# Mutating a nanobody against an alphaproteobacterial monooxygenase

The target is a monooxygenase from Alphaproteobacteria, or possibly one domain of it. Its binding site is largely helical and mixes nonpolar side chains with charged ones.

Target sequence: MPRDRLEGLFRAAVPEYARVPGLIRKYFTIGDDNRAGGIYLWSSRAAAEAWYNDAWKAGVAKRWGAPANVSYFAVPALVDGQTPDFPAAK

Starting nanobody (VHH): QVQLQESGGGLVQPGGSLRLSCAASGSAFSRNLVGWYRQVPGKERELVATINIARETDFADSARGRFTISRGNAKNTVYLQMNNLKPEDTAVYYCWSISFPSGGDETWGQGTQVTVSS

Predicted complex (target, then binder):
């Protein structure tokens, strides 16, 4: 998929995540290798595990031909910097 | 299990209009990103239009200004209104849906033929 098309798909997906239980924030990511991914901040480990359930994992495996790779990190602190702009304004 | 069924294809003269419909069986269609792709034989499928749950739309350059897309609130349906059709719009049109809670699982319809010819 061309990178511009993937970016458009991500922007279209934004409203779909607004009501996910326990989701605080998601960054839609494209790696330097053009791999699509996500960085999610969850209110709890339980909320994250409810999202990354068996159906979700099966869908990822079907779409990509490989198992989902989920890594968990504790986030003991967070700061929002003073830089005002998100690139491309939203 | 979601299944998509297209309808509304057919033969039309250049400059004419067609309205394609896509009906979903199953539960989650109204919460998916949905849209239409088309395919000319021997070529890859190309995106035509998408509409998300917030009803924001996006179109391929070839369709912008001529096509519109909408979705029914009370129905698991999505519509593609195609106006000012040209011979190059001749293709099989596929309804398409992607579910993010299901890991980006895609669903495709069987396709409906649109032919624009004198």
């Amino acid at each position: 998929m061309p990178r511009d098309r993937l970016e458009g798909l991500f922007r279209a997906a934004v409203p779909e995540y607004a009501r996910v239980p326990g989701l605080i924030r998601k960054y839609f990511t494209i790696g330097d290798d053009n791999r699509a991914g996500g960085i999610y901040l969850w209110s709890s480990r339980a909320a994250a595990e409810a999202w990354y359930n068996d159906a979700w994992k099966a869908g990822v495996a079907k779409r990509w031909g490989a198992p989902a790779n989920v890594s968990y990190f504790a986030v003991p602190a967070l700061v929002d910097g003073q830089t005002p702009d998100f690139p491309a304004a939203k | 299990q979601v299944q998509l069924q297209e309808s509304g294809g057919g033969l039309v003269q250049p400059g004419g209009s067609l309205r394609l419909s896509c009906a979903a069986s199953g539960s989650a269609f109204s919460r998916n990103l949905v849209g239409w792709y088309r395919q000319v034989p021997g070529k890859e499928r190309e995106l035509v239009a998408t509409i998300n749950i917030a009803r924001e739309t996006d179109f391929a350059d070839s369709a912008r200004g001529r096509f519109t897309i909408s979705r029914g609130n009370a129905k698991n349906t999505v519509y593609l209104q195609m106006n000012n059709l040209k011979p190059e719009d001749t293709a099989v049109y596929y309804c398409w849906s992607i579910s993010f809670p299901s890991g980006g699982d895609e669903t495709w319809g069987q396709g409906t033929q649109v032919t624009v010819s004198s």

All structures and outcomes here come from computational predictions of the interface, and none is measured. Numbering runs sequentially along each chain, without an antibody scheme. Each candidate is built on, and compared with, the best design so far.

## Serine 102 to arginine

Binder Ser102, in the CDR3 loop, brushes target Ala55, Trp56, Gly59 and Val60. Predicted binding after the mutation to arginine: improved.

Arg102 keeps the same light contacts, while binder Leu33 loses a backbone hydrogen bond to target Glu16. The contacts do not explain the gain. Arg102 is carried forward.

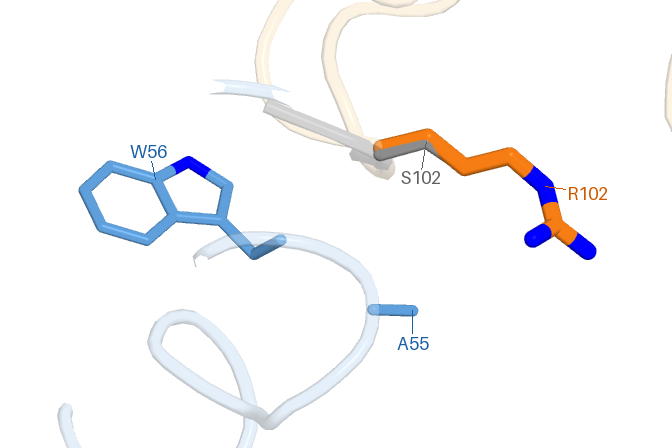
Serine 102 to arginine beside target Ala55 and Trp56, with the old side chain gray, the new one orange and target residues blue. Throughout, dashed lines are the polar contacts of just the one model drawn; the discussion ignores those that don't recur across predictions.

## Glycine 103 to serine

Binder Gly103, in CDR3, lies lightly against target Trp56, Gly59, Val60 and Arg63. With serine here, the binder is predicted to grip the target far worse.

The candidate has no reliable bound structure. Glycine lacks a side chain, so it may permit a close approach or a backbone turn that serine cannot. Gly103 stays.

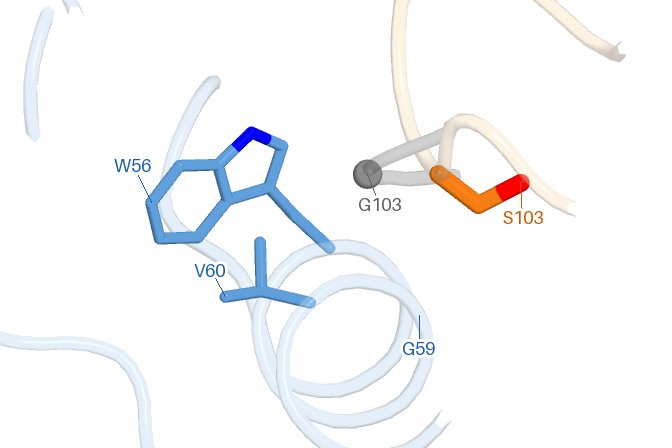
Glycine 103 to serine, with target Trp56, Gly59 and Val60.

## Glycine 104 to alanine

In the best design so far, binder Gly104 only grazes target Arg63. Alanine is worth noting because it severely impairs predicted binding.

The binder's placement becomes uncertain. Alanine adds just a methyl group, which suggests tight space or a backbone shape that favors glycine. Gly104 stays.

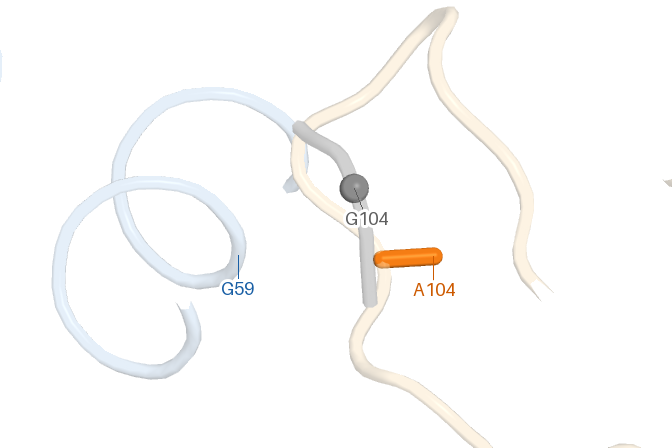
Glycine 104 to alanine, overlaid on the earlier design's pose, with target Gly59.

## Arginine 31 to asparagine and phenylalanine 100 to leucine

Binder Arg31, in CDR1, skims target Glu16 and Arg19, while Phe100, in CDR3, rests against target Ala13, Glu16 and Tyr17. A quick look at the prediction: the pair seems to hurt binding badly.

No dependable pose emerges. Losing the aromatic ring's broad packing surface is a plausible cause, but neither mutation is tested alone. Both are dropped.

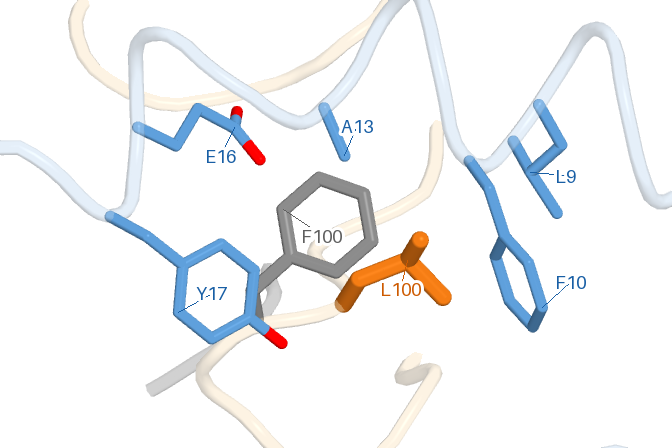
Phenylalanine 100 to leucine, with target Leu9, Phe10, Ala13, Glu16 and Tyr17.

## Proline 101 to alanine

Binder Pro101, in CDR3, sits against target Trp51. Predicted binding after the mutation to alanine: greatly improved.

Ala101 meets the same tryptophan, so no new partner accounts for the gain. Removing proline's ring may let the backbone settle while a methyl group preserves the nonpolar contact. Ala101 is carried forward with Arg102.

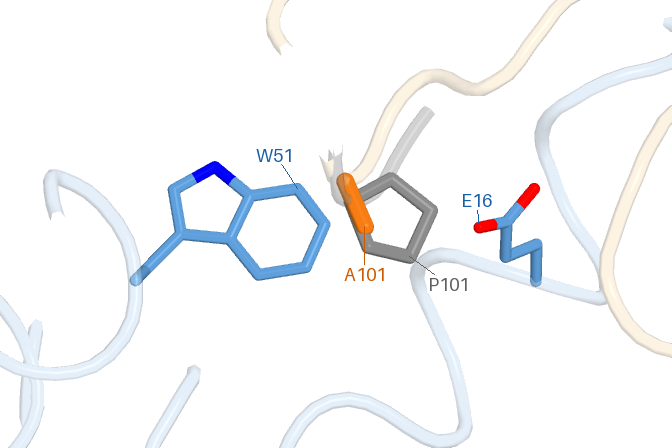
Proline 101 to alanine, with target Glu16 and Trp51.

## Isoleucine 98 to arginine

Binder Ile98, in CDR3, makes a hydrophobic contact with target Leu9. With arginine here, the modelled grip is far weaker.

The new contacts cannot be read with confidence. A long, positive side chain probably suits neither the leucine nor nearby target Arg63. Ile98 stays.

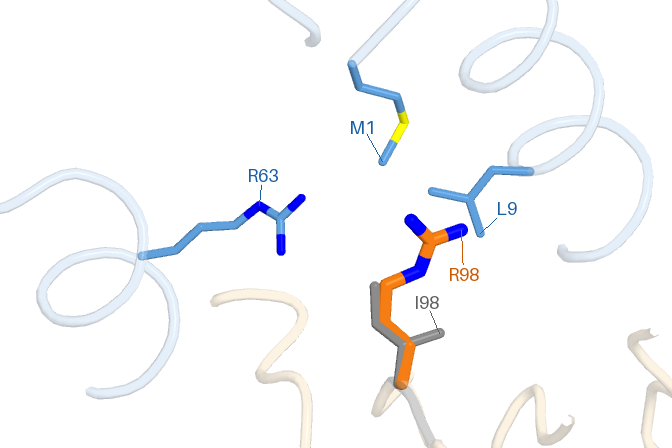
Isoleucine 98 to arginine, overlaid on the earlier design's pose, with target Met1, Leu9 and Arg63.

## Arginine 55 to glycine

Binder Arg55, in CDR2, has no consistent contact with the target. The mutation to glycine is notable for removing a whole side chain while hardly moving predicted binding.

Gly55 likewise finds no lasting partner, so this side chain probably contributes little to the interface. Arg55 stays.

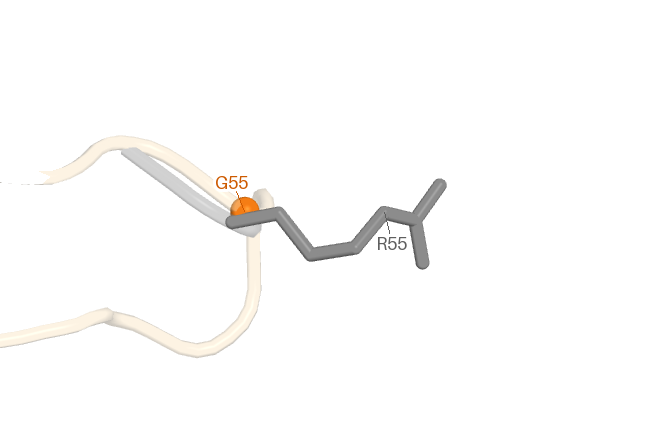
Arginine 55 to glycine, with no target residue close enough to draw.

## Phenylalanine 100 to tryptophan

Binder Phe100 now nestles against target Leu9, Ala13, Glu16 and Tyr17. With tryptophan, the binder is expected to grip about the same.

Trp100 trades target Leu9 for Phe10 and keeps the other partners, while binder Ile98 also loses Leu9. The larger ring seems to fit, with gains and losses perhaps cancelling. Phe100 stays.

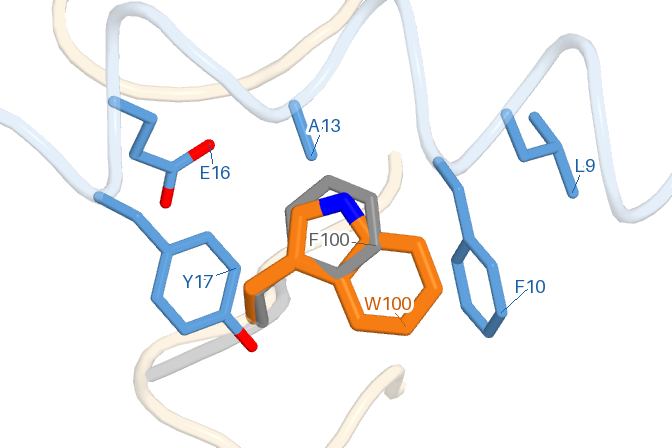
Phenylalanine 100 to tryptophan, with target Leu9, Phe10, Ala13, Glu16 and Tyr17.

## Glycine 103 to valine

Binder Gly103 still brushes target Trp56, Gly59, Val60 and Arg63. Valine deserves attention because it sharply impairs predicted binding.

As with serine, no trustworthy complex results. A branched side chain likely crowds the target helix or strains the loop. Gly103 stays.

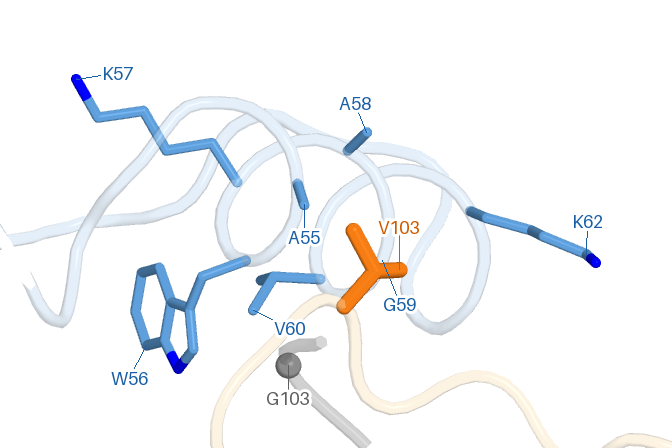
Glycine 103 to valine, overlaid on the earlier design's pose, with target residues including Trp56, Gly59 and Val60.

## Isoleucine 98 to leucine

Binder Ile98 leans on target Leu9. A first read on leucine: it seems neutral for predicted binding.

Leu98 gives up that packing and just reaches target Arg63. The Leu9 contact thus appears dispensable, suggesting that arginine's penalty here comes from its charge or length. Ile98 stays.

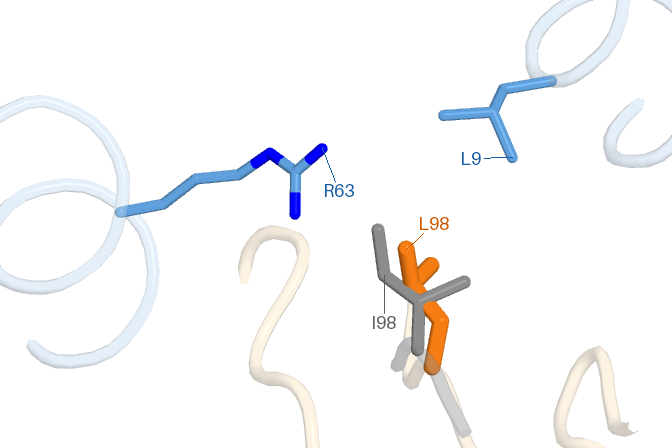
Isoleucine 98 to leucine, with target Leu9 and Arg63.

## Alanine 101 to leucine and glycine 103 to leucine

Binder Ala101 rests on target Trp51, and binder Gly103 skims target Trp56, Gly59, Val60 and Arg63. Computed binding after both become leucine: greatly reduced.

The bound arrangement is unresolved. The serine and valine candidates make position 103 the likely cause, leaving the effect of Leu101 unknown. Neither mutation is kept.

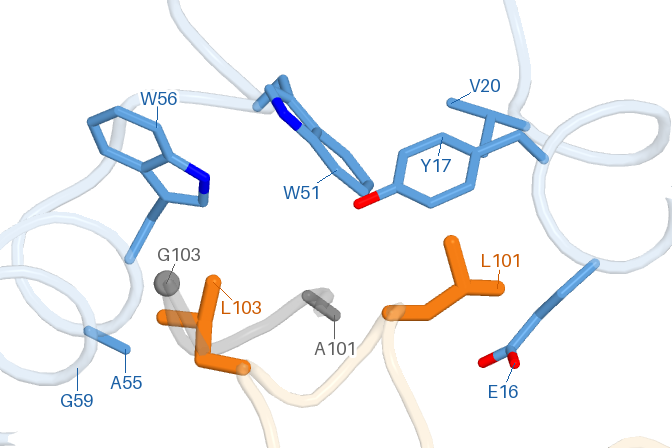
Alanine 101 to leucine and glycine 103 to leucine, with target residues including Tyr17, Trp51, Trp56 and Gly59.

## Isoleucine 98 to phenylalanine and aspartate 105 to proline

In CDR3, Ile98 contacts target Leu9 and Asp105 forms a salt bridge with target Lys62. With both mutations, the binder is predicted to hold the target far less well.

There is no reliable pose to inspect. Phenylalanine may be too bulky, or proline may distort the loop beside its glycines, and this candidate cannot separate the two. Both are dropped.

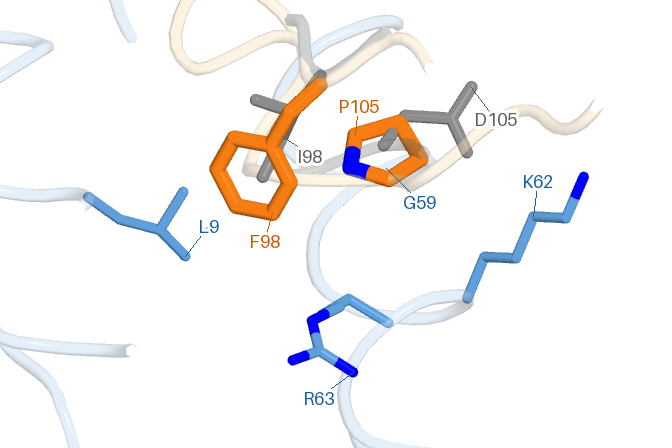
Isoleucine 98 to phenylalanine and aspartate 105 to proline, with target Leu9, Gly59, Lys62 and Arg63.

## Aspartate 105 to leucine

Binder Asp105 pairs its negative charge with target Lys62. Leucine is worth a look because it removes that charge yet leaves predicted binding about level.

Leu105 lies against the same lysine, perhaps replacing the salt bridge with packing along its hydrocarbon stem. Loss of the bridge alone therefore probably does not explain the previous candidate. Asp105 stays.

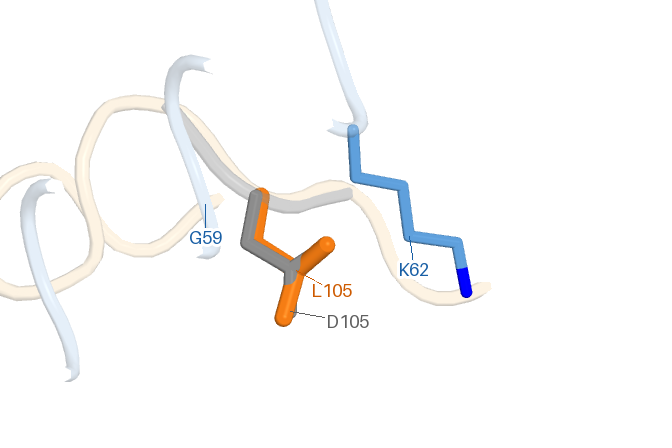
Aspartate 105 to leucine, with target Gly59 and Lys62.

## Alanine 28 to isoleucine and valine 34 to alanine

Binder Ala28 and Val34, both in CDR1, make no persistent target contact. A quick pass on the pair: it seems to help predicted binding.

Neither new residue engages the target steadily. Elsewhere, binder Gly103 gains a backbone-to-backbone hydrogen bond with target Val60, while binder Ile98 and Phe100 lose their packing against target Leu9. This suggests an indirect shift of CDR3, though neither mutation can be credited alone. Both are carried forward.

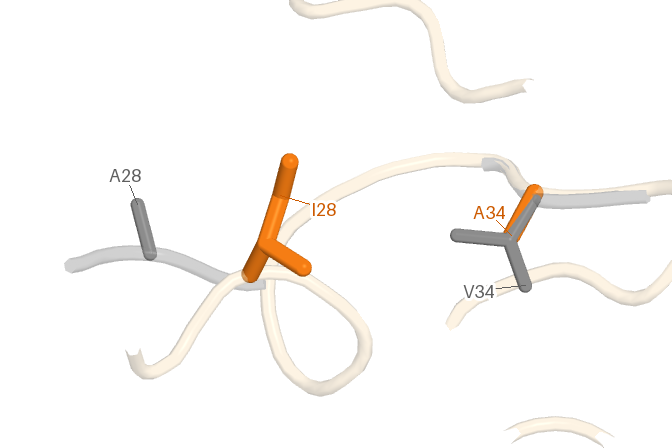
Alanine 28 to isoleucine and valine 34 to alanine, with the old binder overlaid on the new pose and no target residue close enough to draw.

## Arginine 31 to glutamate

Binder Arg31 now grazes only target Glu16. With glutamate, the modelled grip is about the same.

Glu31 keeps that marginal contact. Tolerance of a charge reversal suggests that this position matters little, and points toward Leu100 as the cause of the earlier paired loss. Arg31 stays.

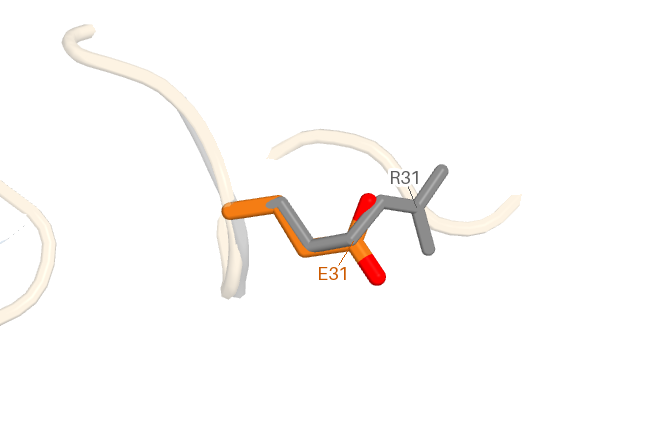
Arginine 31 to glutamate, with no target residue close enough to draw.

## Glutamate 56 to aspartate

Binder Glu56, in CDR2, lightly contacts target Pro15 and Lys90. The point to note about aspartate is that it scarcely moves predicted binding.

The shorter Asp56 still brushes Pro15 but no longer reaches Lys90, so that contact probably adds little. Glu56 stays.

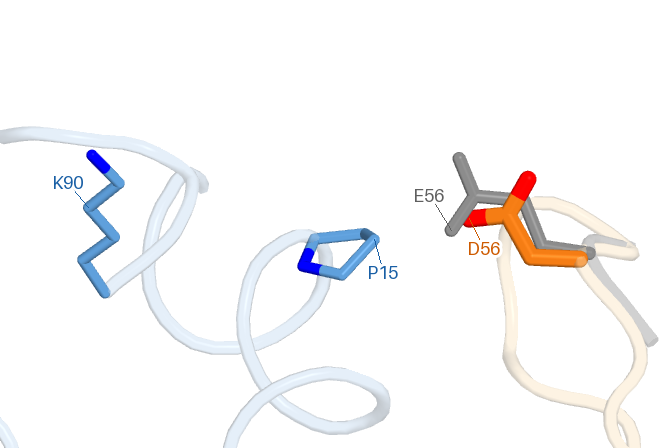
Glutamate 56 to aspartate, with target Pro15 and Lys90.

## The final design

The best design overall combines alanine 28 to isoleucine, valine 34 to alanine, proline 101 to alanine and serine 102 to arginine. Its predicted binding is far better than the starting nanobody's, and its interface is modelled with confidence.

Final sequence: QVQLQESGGGLVQPGGSLRLSCAASGSIFSRNLAGWYRQVPGKERELVATINIARETDFADSARGRFTISRGNAKNTVYLQMNNLKPEDTAVYYCWSISFARGGDETWGQGTQVTVSS

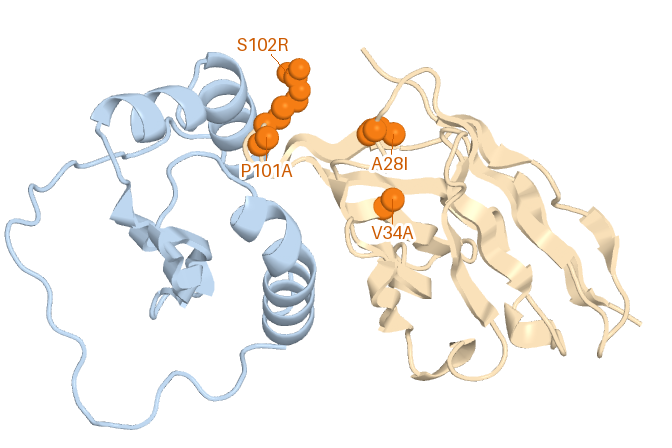
The whole final complex, with the target pale blue, the binder pale orange and side chains that differ from the start as orange spheres.

## What this target wants from a binder

The predictions favor an interface carried mainly by CDR3. They prefer an aromatic ring at binder position 100, against target Ala13 and Tyr17, and alanine over proline at 101, against target Trp51. At 102 they favor arginine over serine, with Arg102 finally resting on target Ala55. Glycine is favored at 103 and 104, where the backbone hydrogen-bonds to target Val60 and Arg63, respectively.

Binder position 105 accepts aspartate or leucine against target Lys62, and 98 accepts isoleucine or leucine. Ile28 and Ala34 are favored as a pair, apparently indirectly, while the single mutations at binder positions 31, 55 and 56 make little predicted difference.

Other modelled contacts remain untested by mutation. Binder Glu106 forms a salt bridge with target Arg63, binder Leu33 and Asn52 meet target Ala12, and framework Leu47 lies against target Arg5. Binder Ile53 and Ala54 cover the area around target Pro15.

The predictions argue against adding side chains at 103 or 104 and against arginine at 98. Leu100, Phe98 and Pro105 also merit caution, though each is seen only alongside another mutation.